Designing a minibinder for a bacterial Hsp20 protein

Our target is an Hsp20/alpha crystallin family protein from a Bryobacteraceae bacterium. The site consists of two stretches of beta strand and their adjoining loops.

Here is the target: MARDREHLPLIYQTLGEPATELAWRPAADIYRTPDGWLLKFELAGVEPEDVSIHVQGCTLTISGVRRDRLADGELRHYSMEISYSRFHRSIQLPSPIDGGSLDVKFHNGILLVRVKNQQEGK

And here is the starting binder, 83 residues long: NRKREYIERIKEILREYGNKFERSESVSAEISNVEIIFQYVLQLYEDGEFEKLERFLEGLSEERLERLLRLMERRARRVRRRQ

Every structure and outcome here comes from a prediction model, so take the effects on binding as plausible guesses rather than measurements.

At the start, binder residues 23 to 31 run past the target's Gly100 to Lys105 and Ile53 to Val55, and the helix that follows reaches target Pro48 and Phe106. We make each mutant from the best binder so far, the reference, and compare the two.

1. We begin with Val27→Ile, Ile31→Tyr and Gln43→Asn, and predicted binding is much weaker. Positions 27 and 31 keep their contacts, but the shorter Asn43 loses the hydrogen bond to the backbone of target Phe106. Binder Arg23 and Ala29 also lose polar contacts, so the damage may be shared.

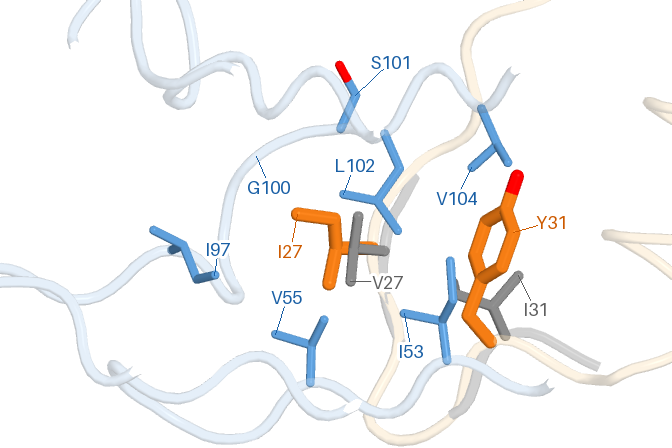
Val27→Ile and Ile31→Tyr near target Ile53, Val55 and Leu102, with old side chains gray, new ones orange and target residues blue. In every panel, a dashed line is a polar contact in that particular model; only those that persist from model to model count as bonds in the text.

2. Val27→Lys with Ala29→Ile is expected to hurt. Valine rested against target Val55 and Leu102 and made a backbone hydrogen bond with Gly100; lysine meets only Gly99. Ile29 keeps its backbone bonds, so the likelier problem is a long, charged side chain at a hydrophobic patch.

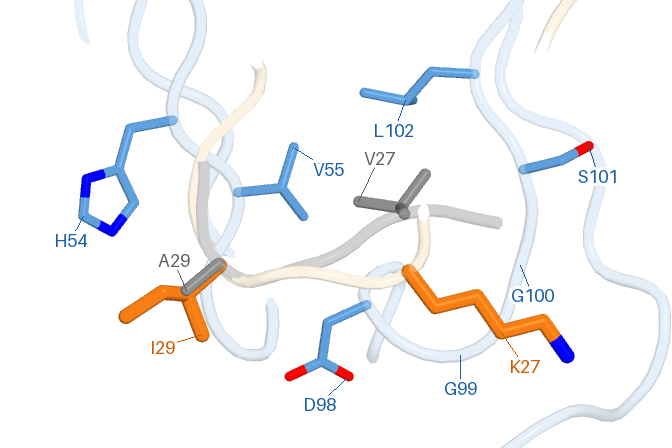
Val27→Lys and Ala29→Ile beside target His54, Val55 and Gly99.

3. The mutant with Glu25→Thr and Ser26→Pro ranks higher, and both substitutions are carried forward. Thr25 keeps the backbone bond to target Leu102 and now also packs against that residue. Pro26, like serine, hardly meets the target, though it may stiffen the strand. Binder Arg23 loses its salt bridge to target Asp103, apparently an affordable loss.

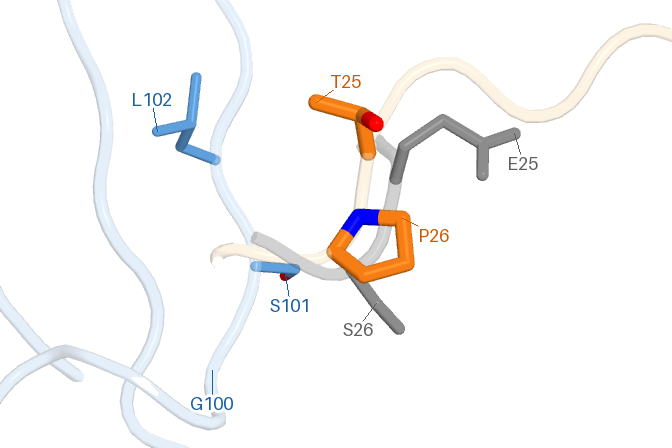
Glu25→Thr and Ser26→Pro along target Gly100, Ser101 and Leu102.

4. Ile36→Ala with Leu60→Asp is predicted to impair binding severely, and the binder can no longer be placed reliably. Ile36 sat among target Val51, Ile53, Val104 and Phe106, a hydrophobic space alanine probably cannot fill. Leu60 lay against target Glu49, which could repel aspartate.

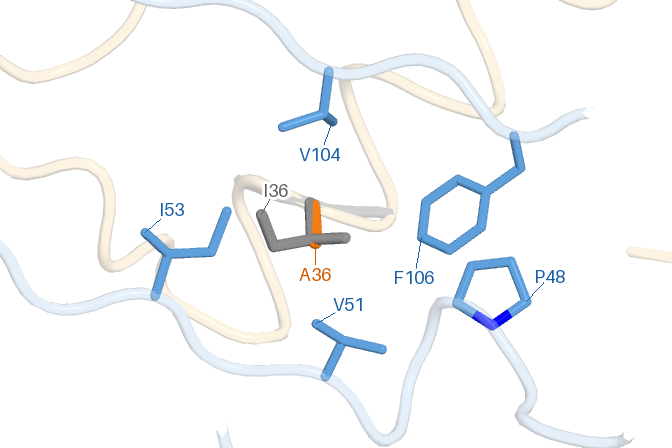
Ile36→Ala, overlaid on the earlier pose, among target Ile53, Val104 and Phe106.

5. With Glu30→Asp, Gln43→Thr and Phe56→Gln, the design ranks far lower. Asp30 gains a hydrogen bond to target His54, but Thr43 loses the bond to target Phe106, and Gln56 gives up the ring's contact with target Pro48. Those losses seem to dominate.

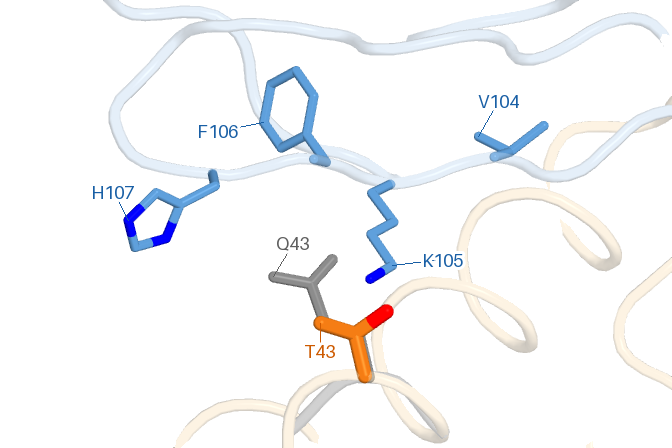
Gln43→Thr opposite target Lys105 and Phe106.

6. Ser24→Val and Asn33→Phe are predicted to diminish binding sharply. Val24 has no lasting contact, while position 33 trades hydrogen bonds to target Val51 and Ser52 for packing. Binder Ala29, Ile36 and Gln39 all lose contacts, suggesting that the bulky ring displaces its neighbors.

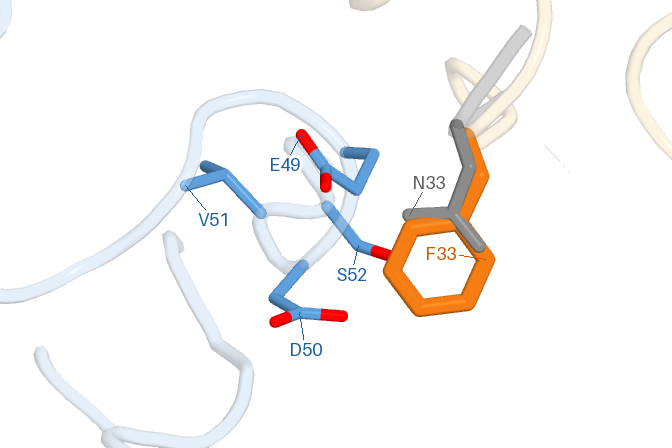
Asn33→Phe beside target Val51 and Ser52.

7. Now take Ser24→Tyr and Val27→His: predicted binding is weaker. Tyr24 spreads over target Ser101 to Asp103, Arg114 and Lys116, and His27 adds a hydrogen bond to the backbone of target Ile97. Yet binder Thr25 stops packing against target Leu102, and histidine may be too large for its spot.

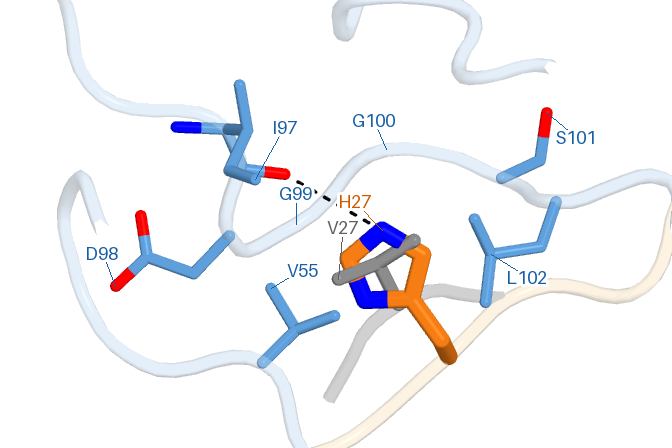
Val27→His near target Val55, Ile97 and Leu102.

8. Gln39→His with Tyr40→Leu is expected to hurt badly. His39 keeps glutamine's contacts and adds a hydrogen bond to target Asp103. Leu40 still reaches target Pro48 but not Phe106, which also loses touch with binder Ile36. The missing aromatic ring is the likelier cause.

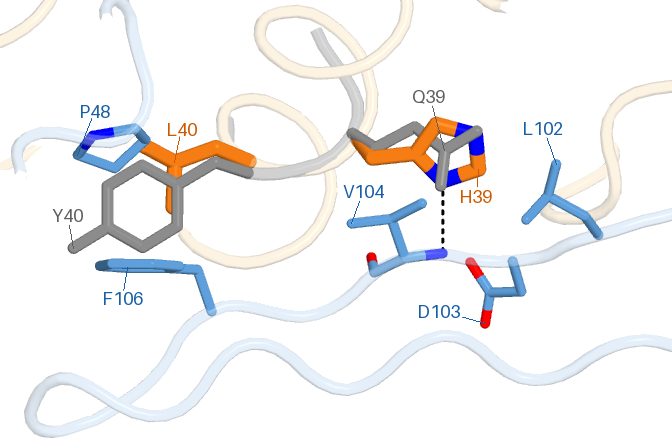
Gln39→His and Tyr40→Leu facing target Pro48, Asp103 and Phe106.

9. Pro26→Leu and Tyr40→Gln rank far below the reference. There is no trustworthy bound structure to inspect. We can only infer that glutamine poorly replaces a ring lying against target Pro48 and Phe106, or that losing proline loosens the strand.

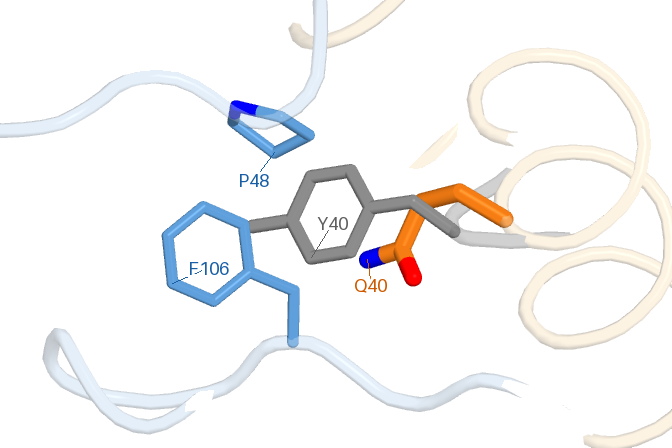
Tyr40→Gln with target Pro48 and Phe106.

10. For Thr25→Ser with Gln39→Ile, predicted binding is much weaker. Serine lacks threonine's methyl group and no longer packs against target Leu102. Isoleucine still touches target Val104, but its side chain cannot hydrogen-bond to that backbone as glutamine's did. Either loss could matter.

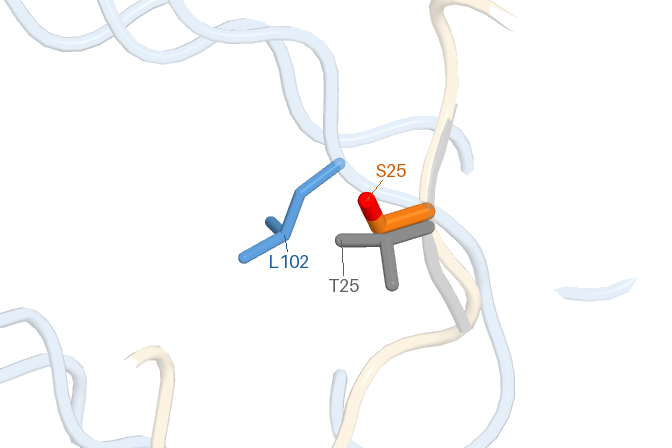
Thr25→Ser next to target Leu102.

11. Ser24→Lys, Val27→Thr and Asn33→Trp are predicted to impair binding greatly. Thr27 adds hydrogen bonds to the target backbone, but Lys24 brings a positive charge close to target Lys116, and Trp33 only grazes the surface. Repulsion and misplaced bulk are both plausible causes.

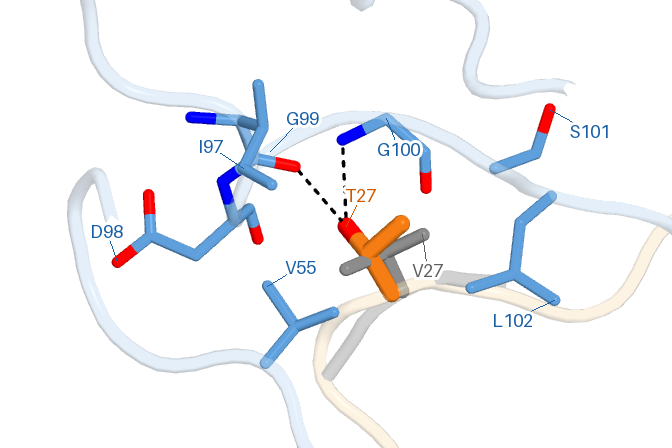
Val27→Thr near target Ile97, Asp98 and Gly100.

12. Val27→Ala, Glu30→His and Asn33→Pro are predicted to boost binding, and this mutant becomes the reference. Ala27 still touches target Val55 and Leu102 and adds a backbone bond to Gly99, while binder Ser28 now pairs with target Val55. Perhaps the smaller side chain lets the backbones approach. Neither His30 nor Pro33 holds a steady contact, and binder Ile31 loses its backbone bond to target Ile53. We cannot credit any substitution alone.

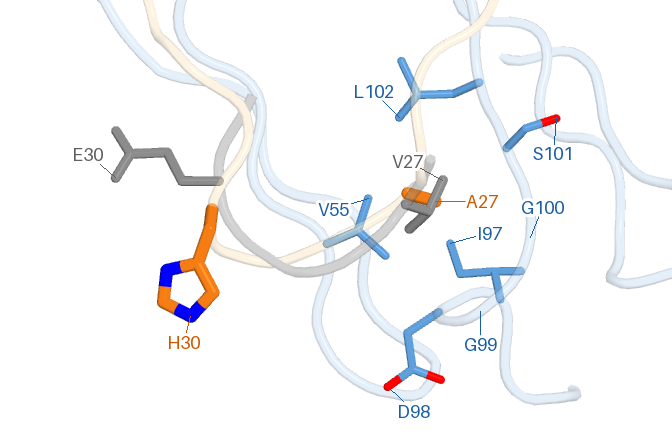
Val27→Ala and Glu30→His with target Val55, Gly99 and Leu102.

13. With Ala27→Leu, Gln39→Asp and Gln43→Pro, the mutant ranks far lower and has no dependable placement. Leucine may crowd the strand, and both glutamines that bonded to the target backbone are gone. Aspartate could also repel target Asp103, and proline could disrupt the helix.

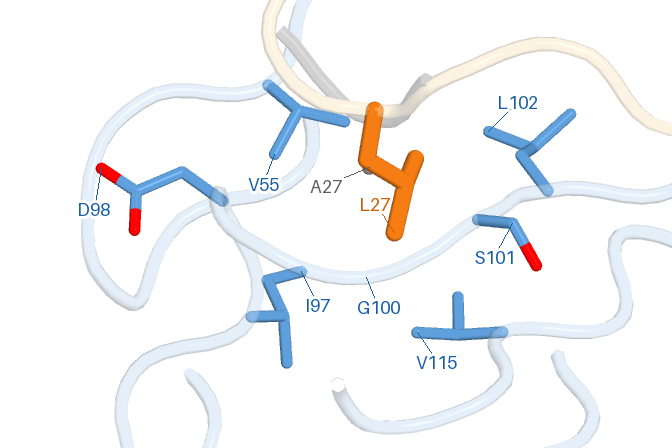
Ala27→Leu among target Val55, Ile97 and Leu102.

14. Val41→Ala and Asp47→Glu leave predicted binding essentially unchanged, so we keep the reference. Position 41 has no stable target contact either way. The longer Glu47 gains a hydrogen bond to target His107, while binder Phe56 leaves target Pro48, possibly an even trade.

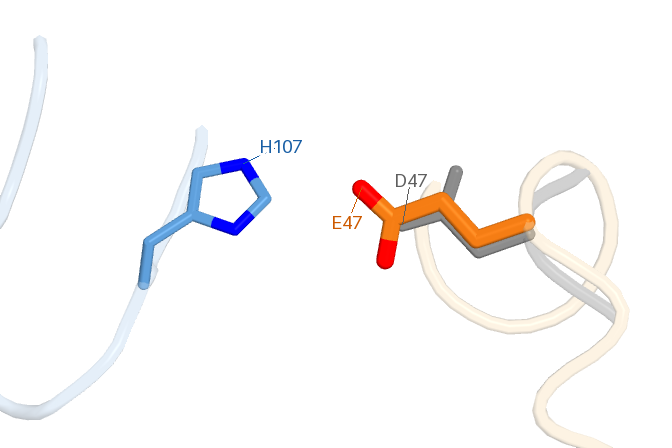
Asp47→Glu beside target His107.

15. Ala29→Gly, Ile31→Gln and Gln43→Glu are expected to hurt considerably. Gly29 loses a hydrogen bond to target His54, and binder Ser28 unpairs from target Val55. Glu43 keeps its contacts, and Gln31 even restores a backbone bond to target Ile53. A floppier loop, or a polar group against target Ile53 and Leu102, may be responsible.

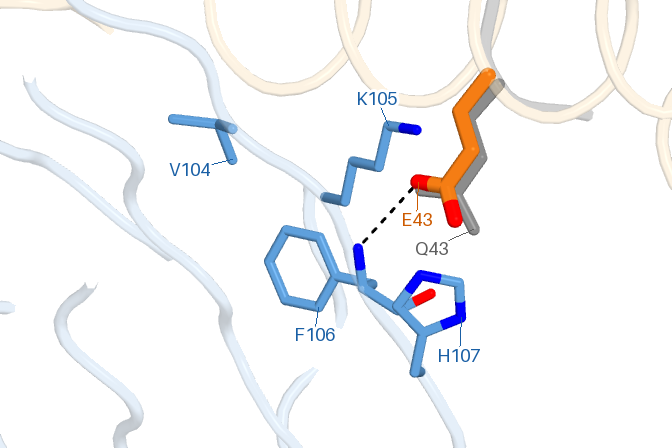
Gln43→Glu opposite target Lys105 and Phe106.

16. Thr25→Val, Ile36→Leu and Tyr40→Ala are predicted to diminish binding steeply. Val25 loses its packing against target Leu102. Leu36 shifts from target Val104 and Phe106 toward Pro48 and Val51, and Ala40 scarcely reaches the target. Uncovering target Phe106 is probably costly.

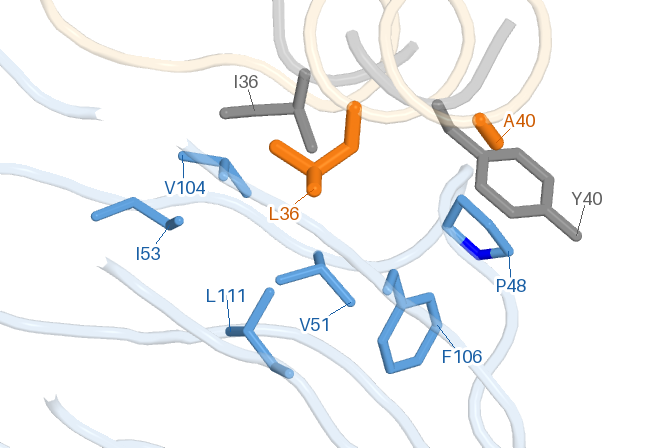
Ile36→Leu and Tyr40→Ala near target Pro48, Val104 and Phe106.

17. Arg23→Ser, Thr25→Gln and Ala27→Val give much weaker predicted binding. Ser23 loses arginine's hydrogen bond to the backbone of target Val104, and Gln25 keeps only its backbone bond to target Leu102. With valine back, the bonds from position 27 to target Gly99 and from binder Ser28 to target Val55 disappear, consistent with limited room.

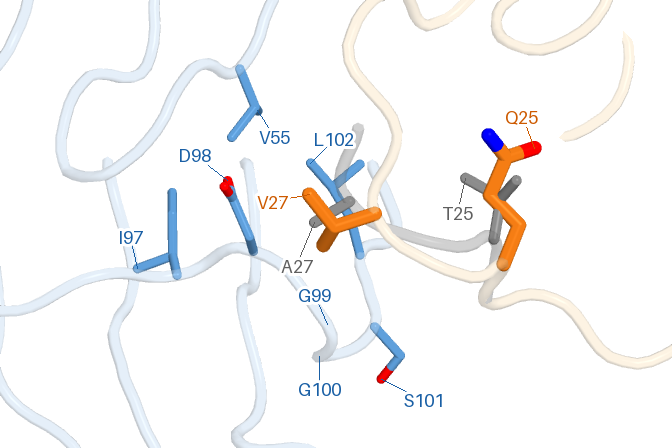
Ala27→Val and Thr25→Gln along target Val55, Gly99 and Leu102.

18. Arg23→Ser with Phe50→Tyr ranks lower. Binder position 50 makes no persistent target contact before or after, so suspicion falls on the short serine, which again cannot reach the backbone of target Val104.

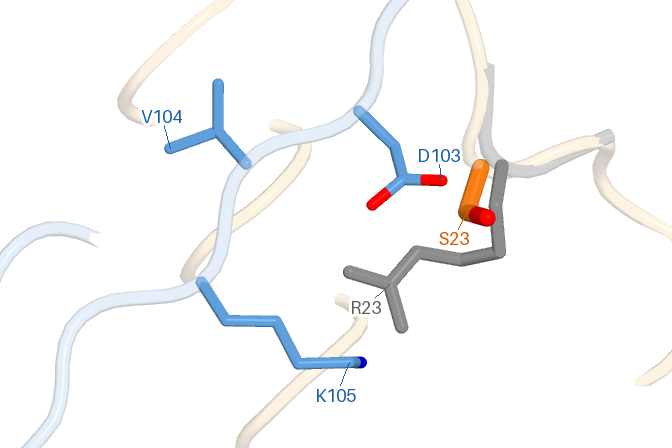
Arg23→Ser beside target Asp103, Val104 and Lys105.

19. Arg23→Gly, Ser24→Pro and Arg64→Pro are predicted to impair binding heavily. The arginines' hydrogen bonds to the backbones of target Val104 and Glu49 vanish, and binder Thr25 and Ala27 lose contacts too. Pro24 only brushes the target, and Pro64 may distort its helix.

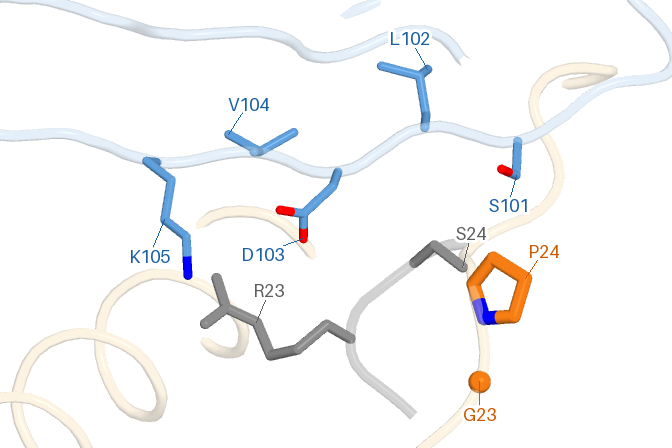
Ser24→Pro and Arg23→Gly near target Ser101 to Lys105.

So the best design is mutant 12, which carries Glu25→Thr, Ser26→Pro, Val27→Ala, Glu30→His and Asn33→Pro. Its predicted binding is stronger than the starting design's, and its interface is modelled with confidence.

Here is its sequence: NRKREYIERIKEILREYGNKFERSTPASAHISPVEIIFQYVLQLYEDGEFEKLERFLEGLSEERLERLLRLMERRARRVRRRQ

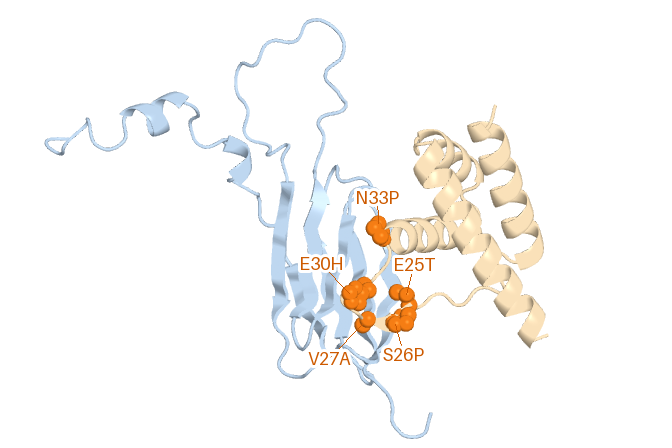
The final complex, with the target pale blue, the binder pale orange and side chains that differ from the start as orange spheres.

What does this target want? Substitutions always came in groups, so our reading of each position is an inference. The predictions favor a binder strand and loop that pair with the backbone of target Gly99, Gly100, Leu102 and Val55. That goes with threonine at 25, proline at 26, a small alanine at 27, and hydrophobic Ile31 against target Ile53 and Leu102.

On the helix, they favor isoleucine at 36 and an aromatic ring at 40 to cover target Phe106, with binder Tyr40 and Phe56 against target Pro48. Around that core, they favor long polar side chains, the binder's Arg23, Gln39 and Gln43, reaching the backbone of target Val104 and Phe106.

They disfavor bulk at binder positions 27 and 33, shortening those polar side chains, and placing like charges together. An extra hydrogen bond at the rim does not appear to make up for lost hydrophobic packing or backbone pairing.